Q: The target is a bacterial bacilliredoxin of the BrxA/BrxB family.

Target sequence: MQTFRYNPMAVQPMREELTRLGFEELLTPDDVDRALDEPRGTLLMVVNSVCGCSAGAARPGVRLALQHATRPDRLVTVFAGMEVDATDRARSRFTGYAPSSPQIALFKNGQLVHMLERGDIQGRSADAVAVELRSAFDKHCGPVAVG

Starting minibinder: NFLEDFRLFLSYFRALLRQYRRARDSGYDEMRRYFRENLETYARYFLKFYRENPREFIRFFFQ

Co-folded model of the target and the binder:
């Protein structure tokens, strides 16, 4: 049984900011493994959190980025401070990066290909975050299928 | 406890209100709509705080 750092009701709106966009919440380490062990396609993982950088830049930046024609095949998220074990498992896959909140990771064919850490997000606008994400989507993802 | 949980909730609500007003005042319609949607979600959970612990909810505002 997980011990939550925050009351679940208090953070639920922050979860819904992402689930409204089609993000699947990964609640256990097994959920994380199933998502990241998929050998094909592109996957965007957001380490969600209560911090101001998540609220002001990361989540709204992701929202703006996902309006782009080119986007990842799958969208998944873990919530730092809530699903601690799932978050730790996700971070074990961010090879070469220390834990931080927020984090936005892009995987292609099971390999980490782009990372925005807290330091890449802090002090930037949602628009600036969206520009960087759209650039990464263009580099690594195909357009969302239309036909 | 309820007091700490509700304070966290209110701090996020106040932050959303500020972001909404800034977007509205600057004419940034996309971000204005985004923050309004978040405020609407937040209103649903505001009511749940009351429903789950009505005495502590009321006490928070009256000490």
């Amino acid at each position: 049984m997980q011990t939550f750092r925050y009351n679940p009701m208090a953070v639920q709106p922050m979860r819904e900011e992402l689930t409204r966009l089609g993000f699947e919440e990964l609640l256990t380490p097994d959920d994380v493994d199933r998502a990241l062990d998929e050998p094909r396609g592109t996957l965007l993982m957001v380490v969600n959190s209560v911090c101001g950088c998540s609220a002001g830049a990361a989540r709204p930046g992701v929202r703006l980025a996902l309006q782009h024609a080119t986007r990842p095949d799958r969208l998944v998220t873990v919530f730092a401070g809530m699903e601690v074990d799932a978050t730790d498992r996700a971070r074990s896959r961010f090879t070469g990066y220390a834990p931080s909140s927020p984090q936005i990771a892009l995987f292609k064919n099971g390999q980490l290909v782009h990372m925005l850490e807290r330091g890449d997000i802090q002090g930037r606008s949602a628009d600036a975050v969206a520009v960087e994400l759209r650039s990464a989507f263009d580099k690594h993802c195909g357009p969302v299928a239309v036909g | 406890n309820f007091l700490e949980d509700f304070r966290l909730f209110l701090s996020y609500f106040r932050a959303l209100l500020r972001q909404y007003r800034r977007a509205r005042d600057s004419g940034y319609d996309e971000m204005r709509r985004y923050f309004r949607e978040n405020l609407e979600t937040y209103a649903r959970y505001f009511l749940k705080f009351y429903r789950e612990n009505p005495r502590e909810f009321i006490r928070f505002f009256f000490q």

A: All structures and binding outcomes here are computer predictions, not measurements.

Q: The first step is E4->R, in the binder's first helix. The starting design has no reliable pose, so E4 has no known partner. Does this hurt binding?

A: Yes, it is predicted to. The variant has no dependable pose either, so contacts cannot explain the decline. The starting design remains the parent sequence.

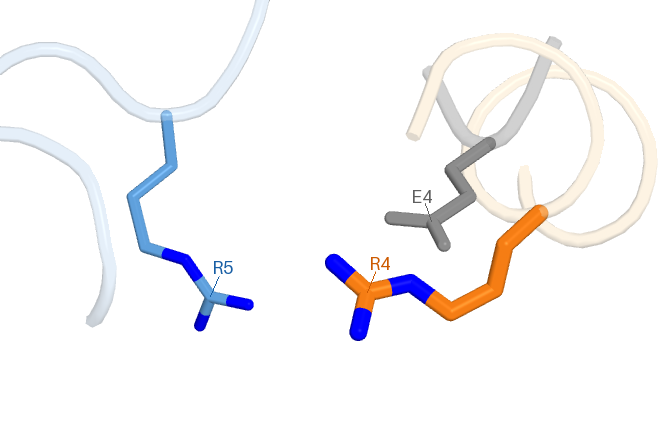
E4->R near target R5, with the old binder laid onto the new pose; close-ups show old side chains in gray, new ones in orange and target residues in blue. Each close-up shows one of several predicted models, with close polar atoms joined by dashes; the text goes by what most predictions agree on, which may be fewer bonds.

Q: Next come Y34->K and R44->S in the second helix, neither with established contacts. Should I expect a boost?

A: No, expect a decline. An aromatic ring and a long charged side chain are replaced together, and with the pose still uncertain, neither can be singled out.

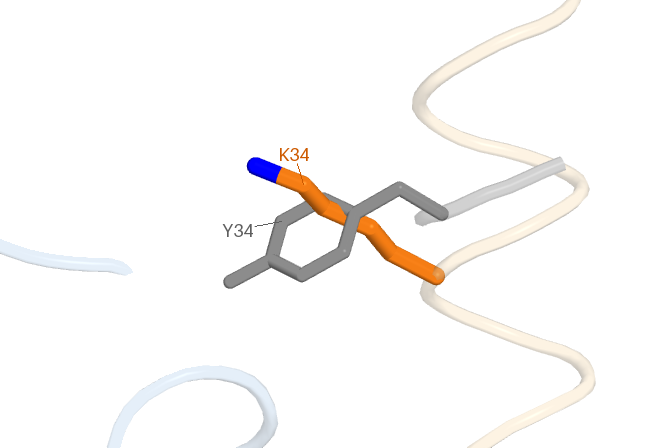
Y34->K, with the old binder laid onto the new pose and no target residue close enough to draw.

Q: Is a variant with M31->L, Y42->F and R44->K, all second-helix positions without known partners, expected to keep, gain or lose binding?

A: It is likely to lose binding. The substitutions are conservative, but no convincing binding mode emerges, and the cause is unclear.

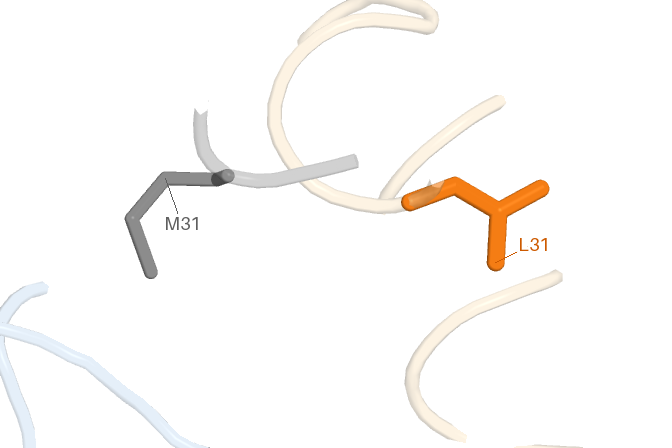
M31->L, with the old binder laid onto the new pose and no target residue within drawing range.

Q: Take Y12->K and Q19->M in the first helix, with Y28->F in the following loop. Their contacts are unknown too. Is this worth synthesizing for tighter binding?

A: No, it is predicted to bind worse. Both tyrosine hydroxyls and one ring are gone, but there is no trustworthy interface against which to judge those losses.

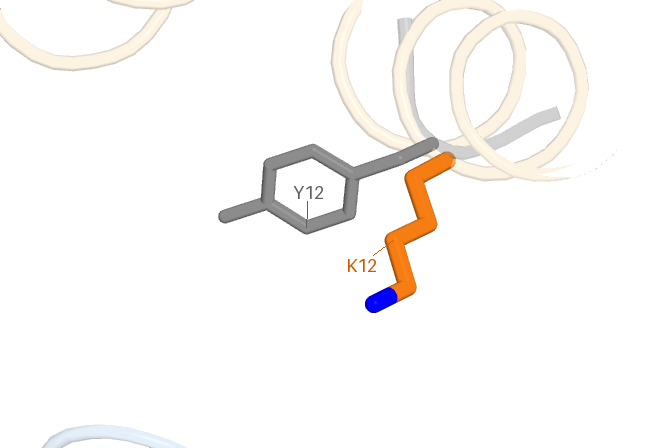
Y12->K, with the old binder laid onto the new pose and no target residue near enough to show.

Q: Is it favourable to combine Y12->K and Y28->F with E37->M, at a second-helix position that also has no assigned partner?

A: No, the prediction is unfavourable, and the placement stays uncertain. The shared tyrosine substitutions may underlie both declines, though neither is tested alone.

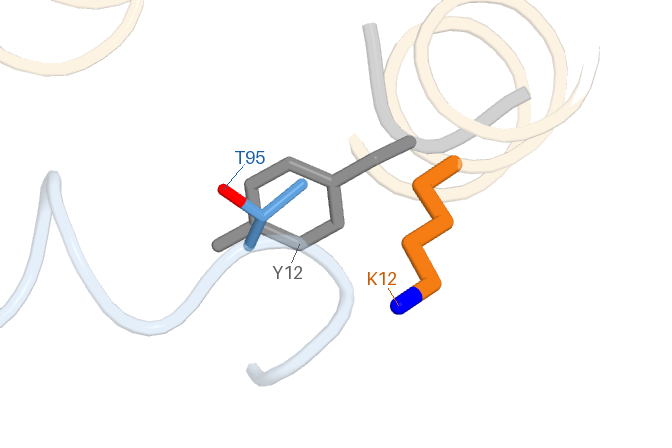
Y12->K near target T95, with the old binder laid onto the new pose.

Q: Give a verdict on Y28->R alone, at that loop position with no defined contacts: tighter, looser or the same?

A: Looser, as modelled. Again no firm pose appears to explain it, and the parent sequence is still the starting design.

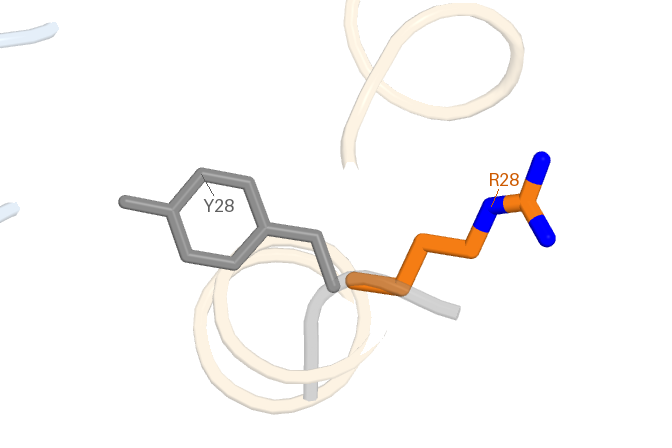
Y28->R, with the old binder laid onto the new pose and no target residue close enough to draw.

Q: L3->E replaces a leucine early in the first helix, with no known partner. Does it hurt binding?

A: No, predicted binding improves greatly, and this becomes the parent sequence. The binder now has a defined pose, yet E3 makes no lasting contact with the target. The effect is presumably indirect: glutamate suits the positive end of a helix dipole, and removing an exposed leucine might discourage competing orientations.

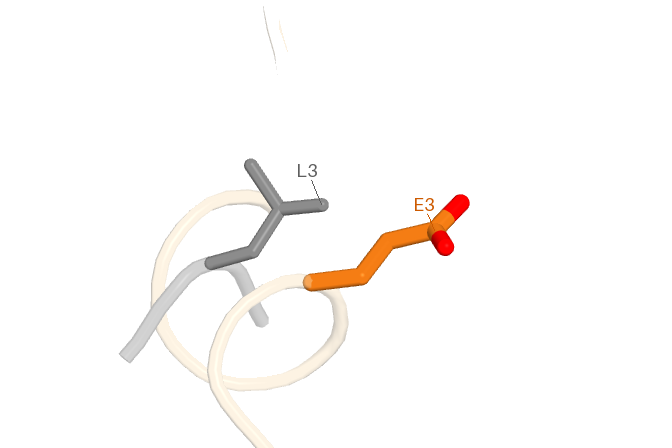
L3->E, with no target residue near enough to show.

Q: E4->R returns on this parent sequence, where E4 has no consistent contact with the target. Should I expect a boost?

A: No, expect a steep decline. R4 only grazes target R5. Binder D5 loses its hydrogen bond to target N7, while binder L8 and F9 lose their packing against target A10 and M9, respectively. Reversing the charge near an arginine may unsettle this end of the helix, at least in this background. The substitution is dropped.

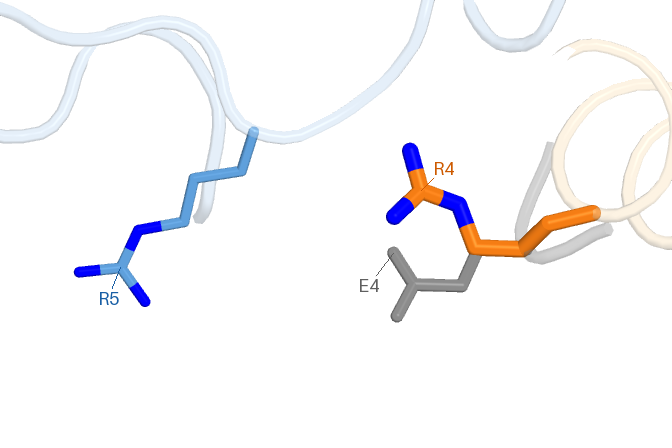
E4->R beside target R5.

Q: Now E4->R comes with N38->A and Y45->W in the second helix. E4 has no regular partner. N38 hydrogen-bonds to target E17 and R20 and rests against E17. Y45 lies against target Q12, P13 and E16 and hydrogen-bonds to E16. Is binding expected to hold, rise or fall?

A: It is likely to rise, and all three substitutions enter the parent sequence. R4 now hydrogen-bonds to the backbone of target R5. A38 gives up the hydrogen bonds but still touches E17. W45 packs against target M9, Q12 and P13 and keeps a hydrogen bond to E16. Elsewhere, binder Y34 gains packing with target E17, and binder E30 loses packing with target R63.

Tryptophan's larger ring plausibly covers more nonpolar surface while still offering a hydrogen-bond donor, and alanine favours a helix. No substitution can take sole credit, but the effect of R4 evidently depends on its companions, or they outweigh it.

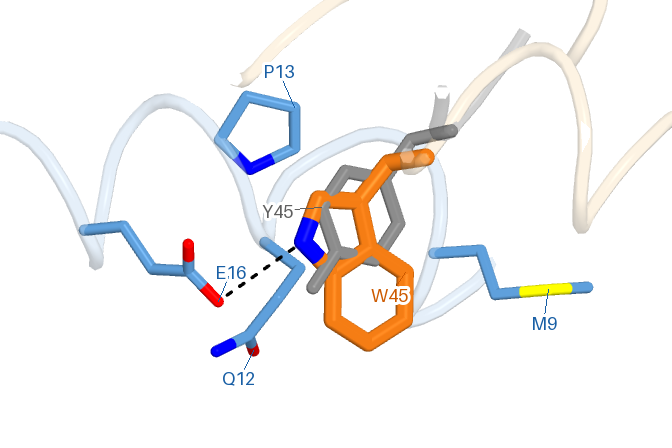
Y45->W with target M9, Q12, P13 and E16.

Q: Consider E30->V and Y42->F in the second helix. E30 forms a salt bridge with target R63, lies against L64 and hydrogen-bonds to Q67. Y42 only brushes target P13. Is this worth synthesizing for tighter binding?

A: Yes, a gain is predicted, and both substitutions are carried forward. V30 only lightly touches R63, L64 and Q67, and F42 still just brushes P13. The contacts do not explain the gain. Exposed polar pairs may contribute little because water competes for them, or the more hydrophobic side chains may help the binder's own packing.

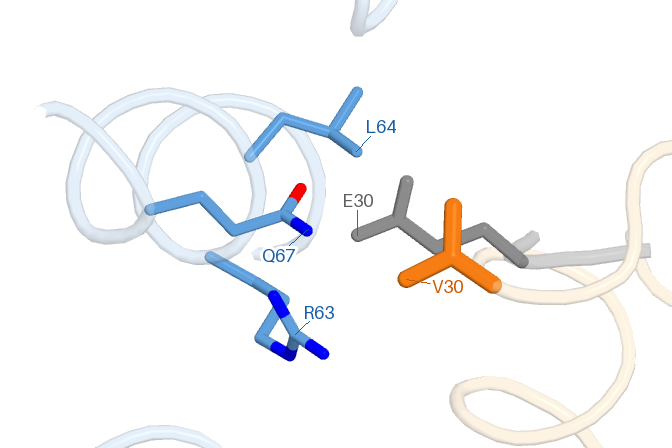
E30->V with target R63, L64 and Q67.

Q: The next step has A15->I, R44->K and E56->D, one in each binder helix. A15 grazes target A55, R44 forms a salt bridge with target E16, and E56 has no persistent contact. Is the combination favourable?

A: It is predicted to be neutral, so it is not kept. I15 packs against target G52 and A55, but binder Q19 loses its contact with target G56. Neither K44 nor D56 holds on to the target. Gains and losses may cancel, or each may be small.

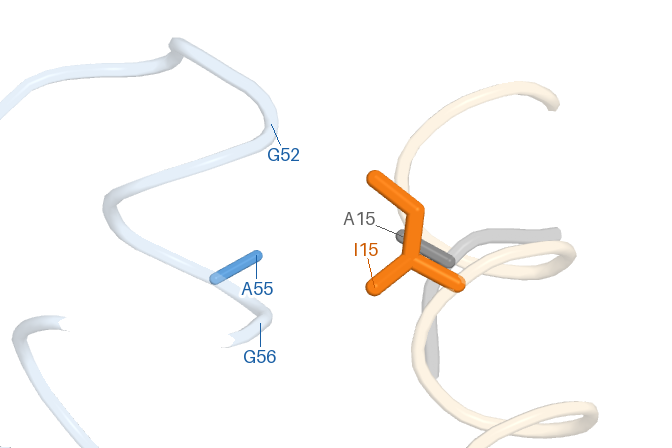
A15->I with target G52, A55 and G56.

Q: Give a verdict on N1->S with R44->K. N1, at the binder's tip, has no stable contact, while R44 pairs with target E16. Tighter, looser or the same?

A: About the same in the prediction, and the parent sequence stands. S1 finds no partner, and the shorter lysine again fails to maintain the salt bridge. Two neutral results without that bridge suggest it is dispensable here.

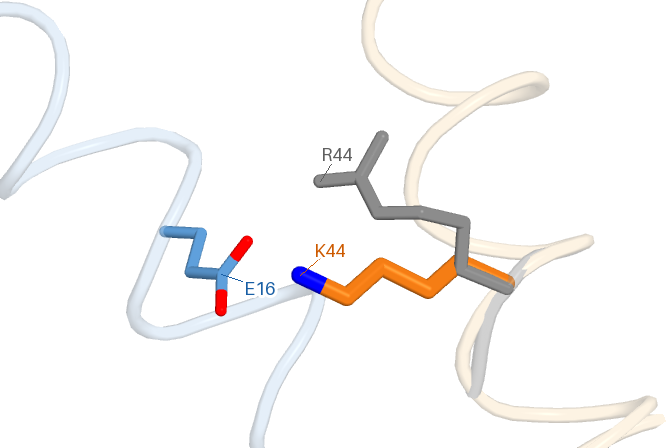
R44->K near target E16.

Q: F9->L and A15->I are both in the first helix. F9 rests on target M9 and A10, and A15 just reaches target A55. Do they hurt binding?

A: No, predicted binding is essentially unchanged, and neither is adopted. L9 keeps A10 but loses M9, while I15 again packs against G52 and A55. Binder W45 and F49 gain packing with target E16 and N7, respectively, whereas binder L8, Q19 and A38 lose packing with target A10, G56 and E17. The interface seems to redistribute its contacts without net benefit.

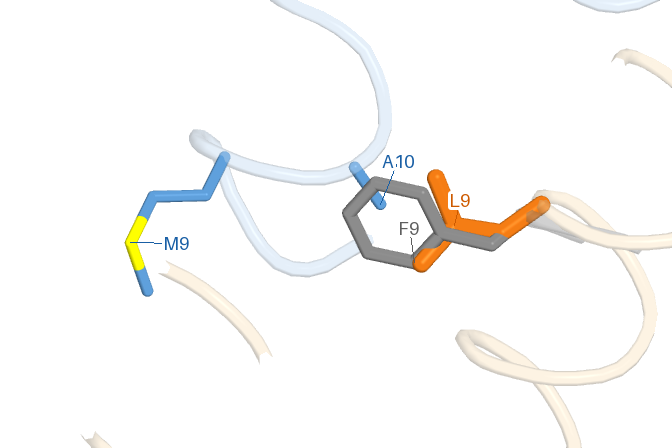
F9->L with target M9 and A10.

Q: In the second helix, A38 touches target E17 and F49 touches target M9. Should I expect a boost from A38->M with F49->W?

A: No, expect a decline, so both are discarded. M38 reaches target E17 and R20, and W49 spreads over target N7, M9 and A10. The binder's first helix shifts its contacts: D5, F9 and Y12 gain packing with target Y6, P13 and E17, respectively, but L8, F9 and Q19 lose it with target A10, M9 and G56. The added bulk may push that helix out of its preferred seat, though either substitution could be responsible.

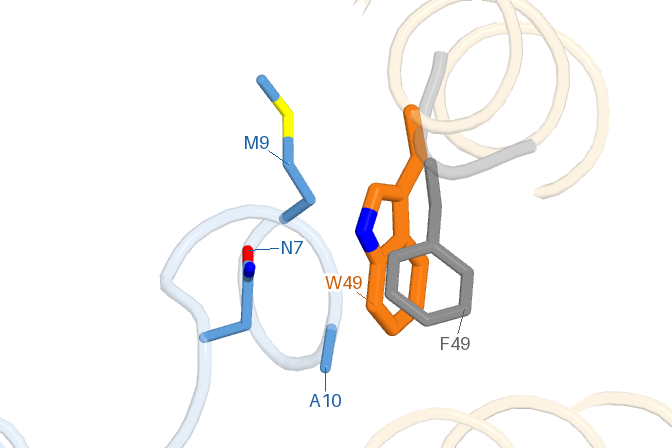
F49->W with target N7, M9 and A10.

Q: M31, in the second helix, lies against target P60 and L64. Is M31->L expected to keep, gain or lose binding?

A: It is likely to keep it, and the parent sequence does not change. L31 retains L64 but loses P60, while binder V30 now packs against L64. Leucine is similarly hydrophobic, and its neighbour may compensate for its shorter reach.

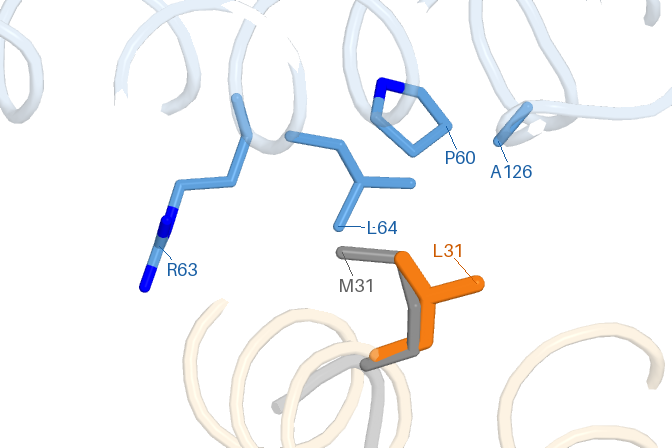
M31->L with target P60, R63, L64 and A126.

Q: Now M31->L comes with Y28->R. M31 contacts target P60 and L64, and Y28, in the loop, both packs against and hydrogen-bonds to target D127. Is this worth synthesizing for tighter binding?

A: No, it is predicted to bind far worse, and it no longer has a reliable pose. Since M31->L alone is neutral, Y28->R is the likely cause, consistent with its decline on the starting design. Arginine could in principle pair with aspartate, but it probably cannot reproduce the way tyrosine's rigid ring positions a hydrogen bond and supports the loop.

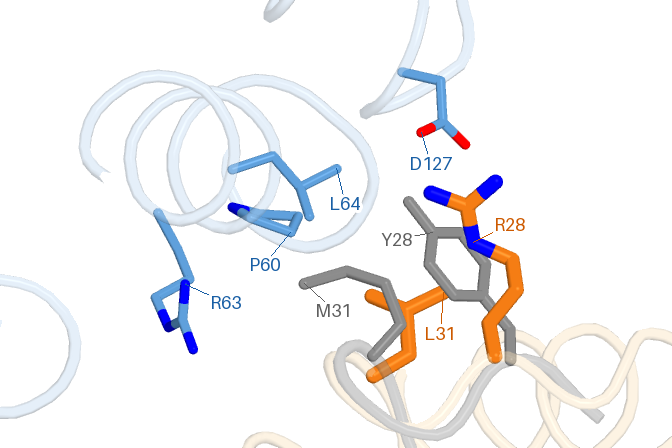
M31->L and Y28->R with target P60, R63, L64 and D127, the variant laid onto the earlier design's pose.

Q: Which design comes out best overall?

A: The parent sequence carrying L3->E, E4->R, E30->V, N38->A, Y42->F and Y45->W. Its predicted binding is far better than the starting design's, and its interface is modelled with confidence.

Final sequence: NFERDFRLFLSYFRALLRQYRRARDSGYDVMRRYFREALETFARWFLKFYRENPREFIRFFFQ

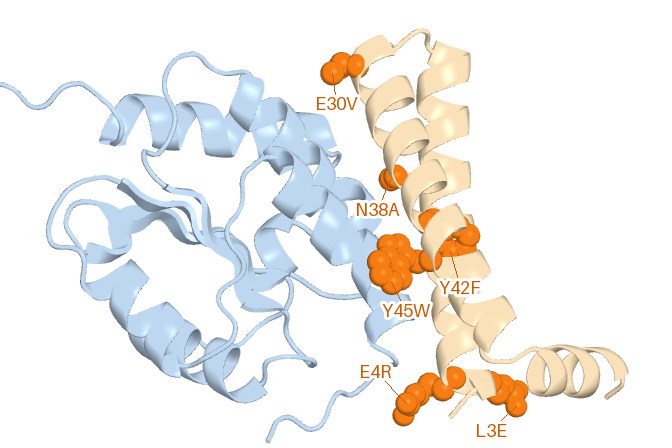
The whole final complex, with the target in pale blue, the binder in pale orange and side chains that differ from the start as orange spheres.

Q: What does this target want from a binder?

A: The predictions favour two helices presenting hydrophobic and aromatic side chains to the target's helical face around M9 to M14 and P60 to L64. Binder L8 fits against target Y6, A10, M14 and V50. Binder F9, W45 and F49 gather around target M9, and binder M31 and F35 cover target P60. Leucine appears tolerable at binder positions 9 and 31.

Near the target's acidic residues, the favoured design has rings that also donate hydrogen bonds: Y12 and Y34 for target E17, W45 for target E16, and Y28 for target D127. Binder E37 and T41 meet target R20, although these contacts are not tested in isolation. The salt bridges from binder positions 30 and 44 appear expendable, and glutamate is strongly preferred to leucine at position 3 despite lacking a steady contact.

The predictions argue against arginine at binder position 28, against introducing arginine at position 4 on its own, and against enlarging positions 38 and 49 together.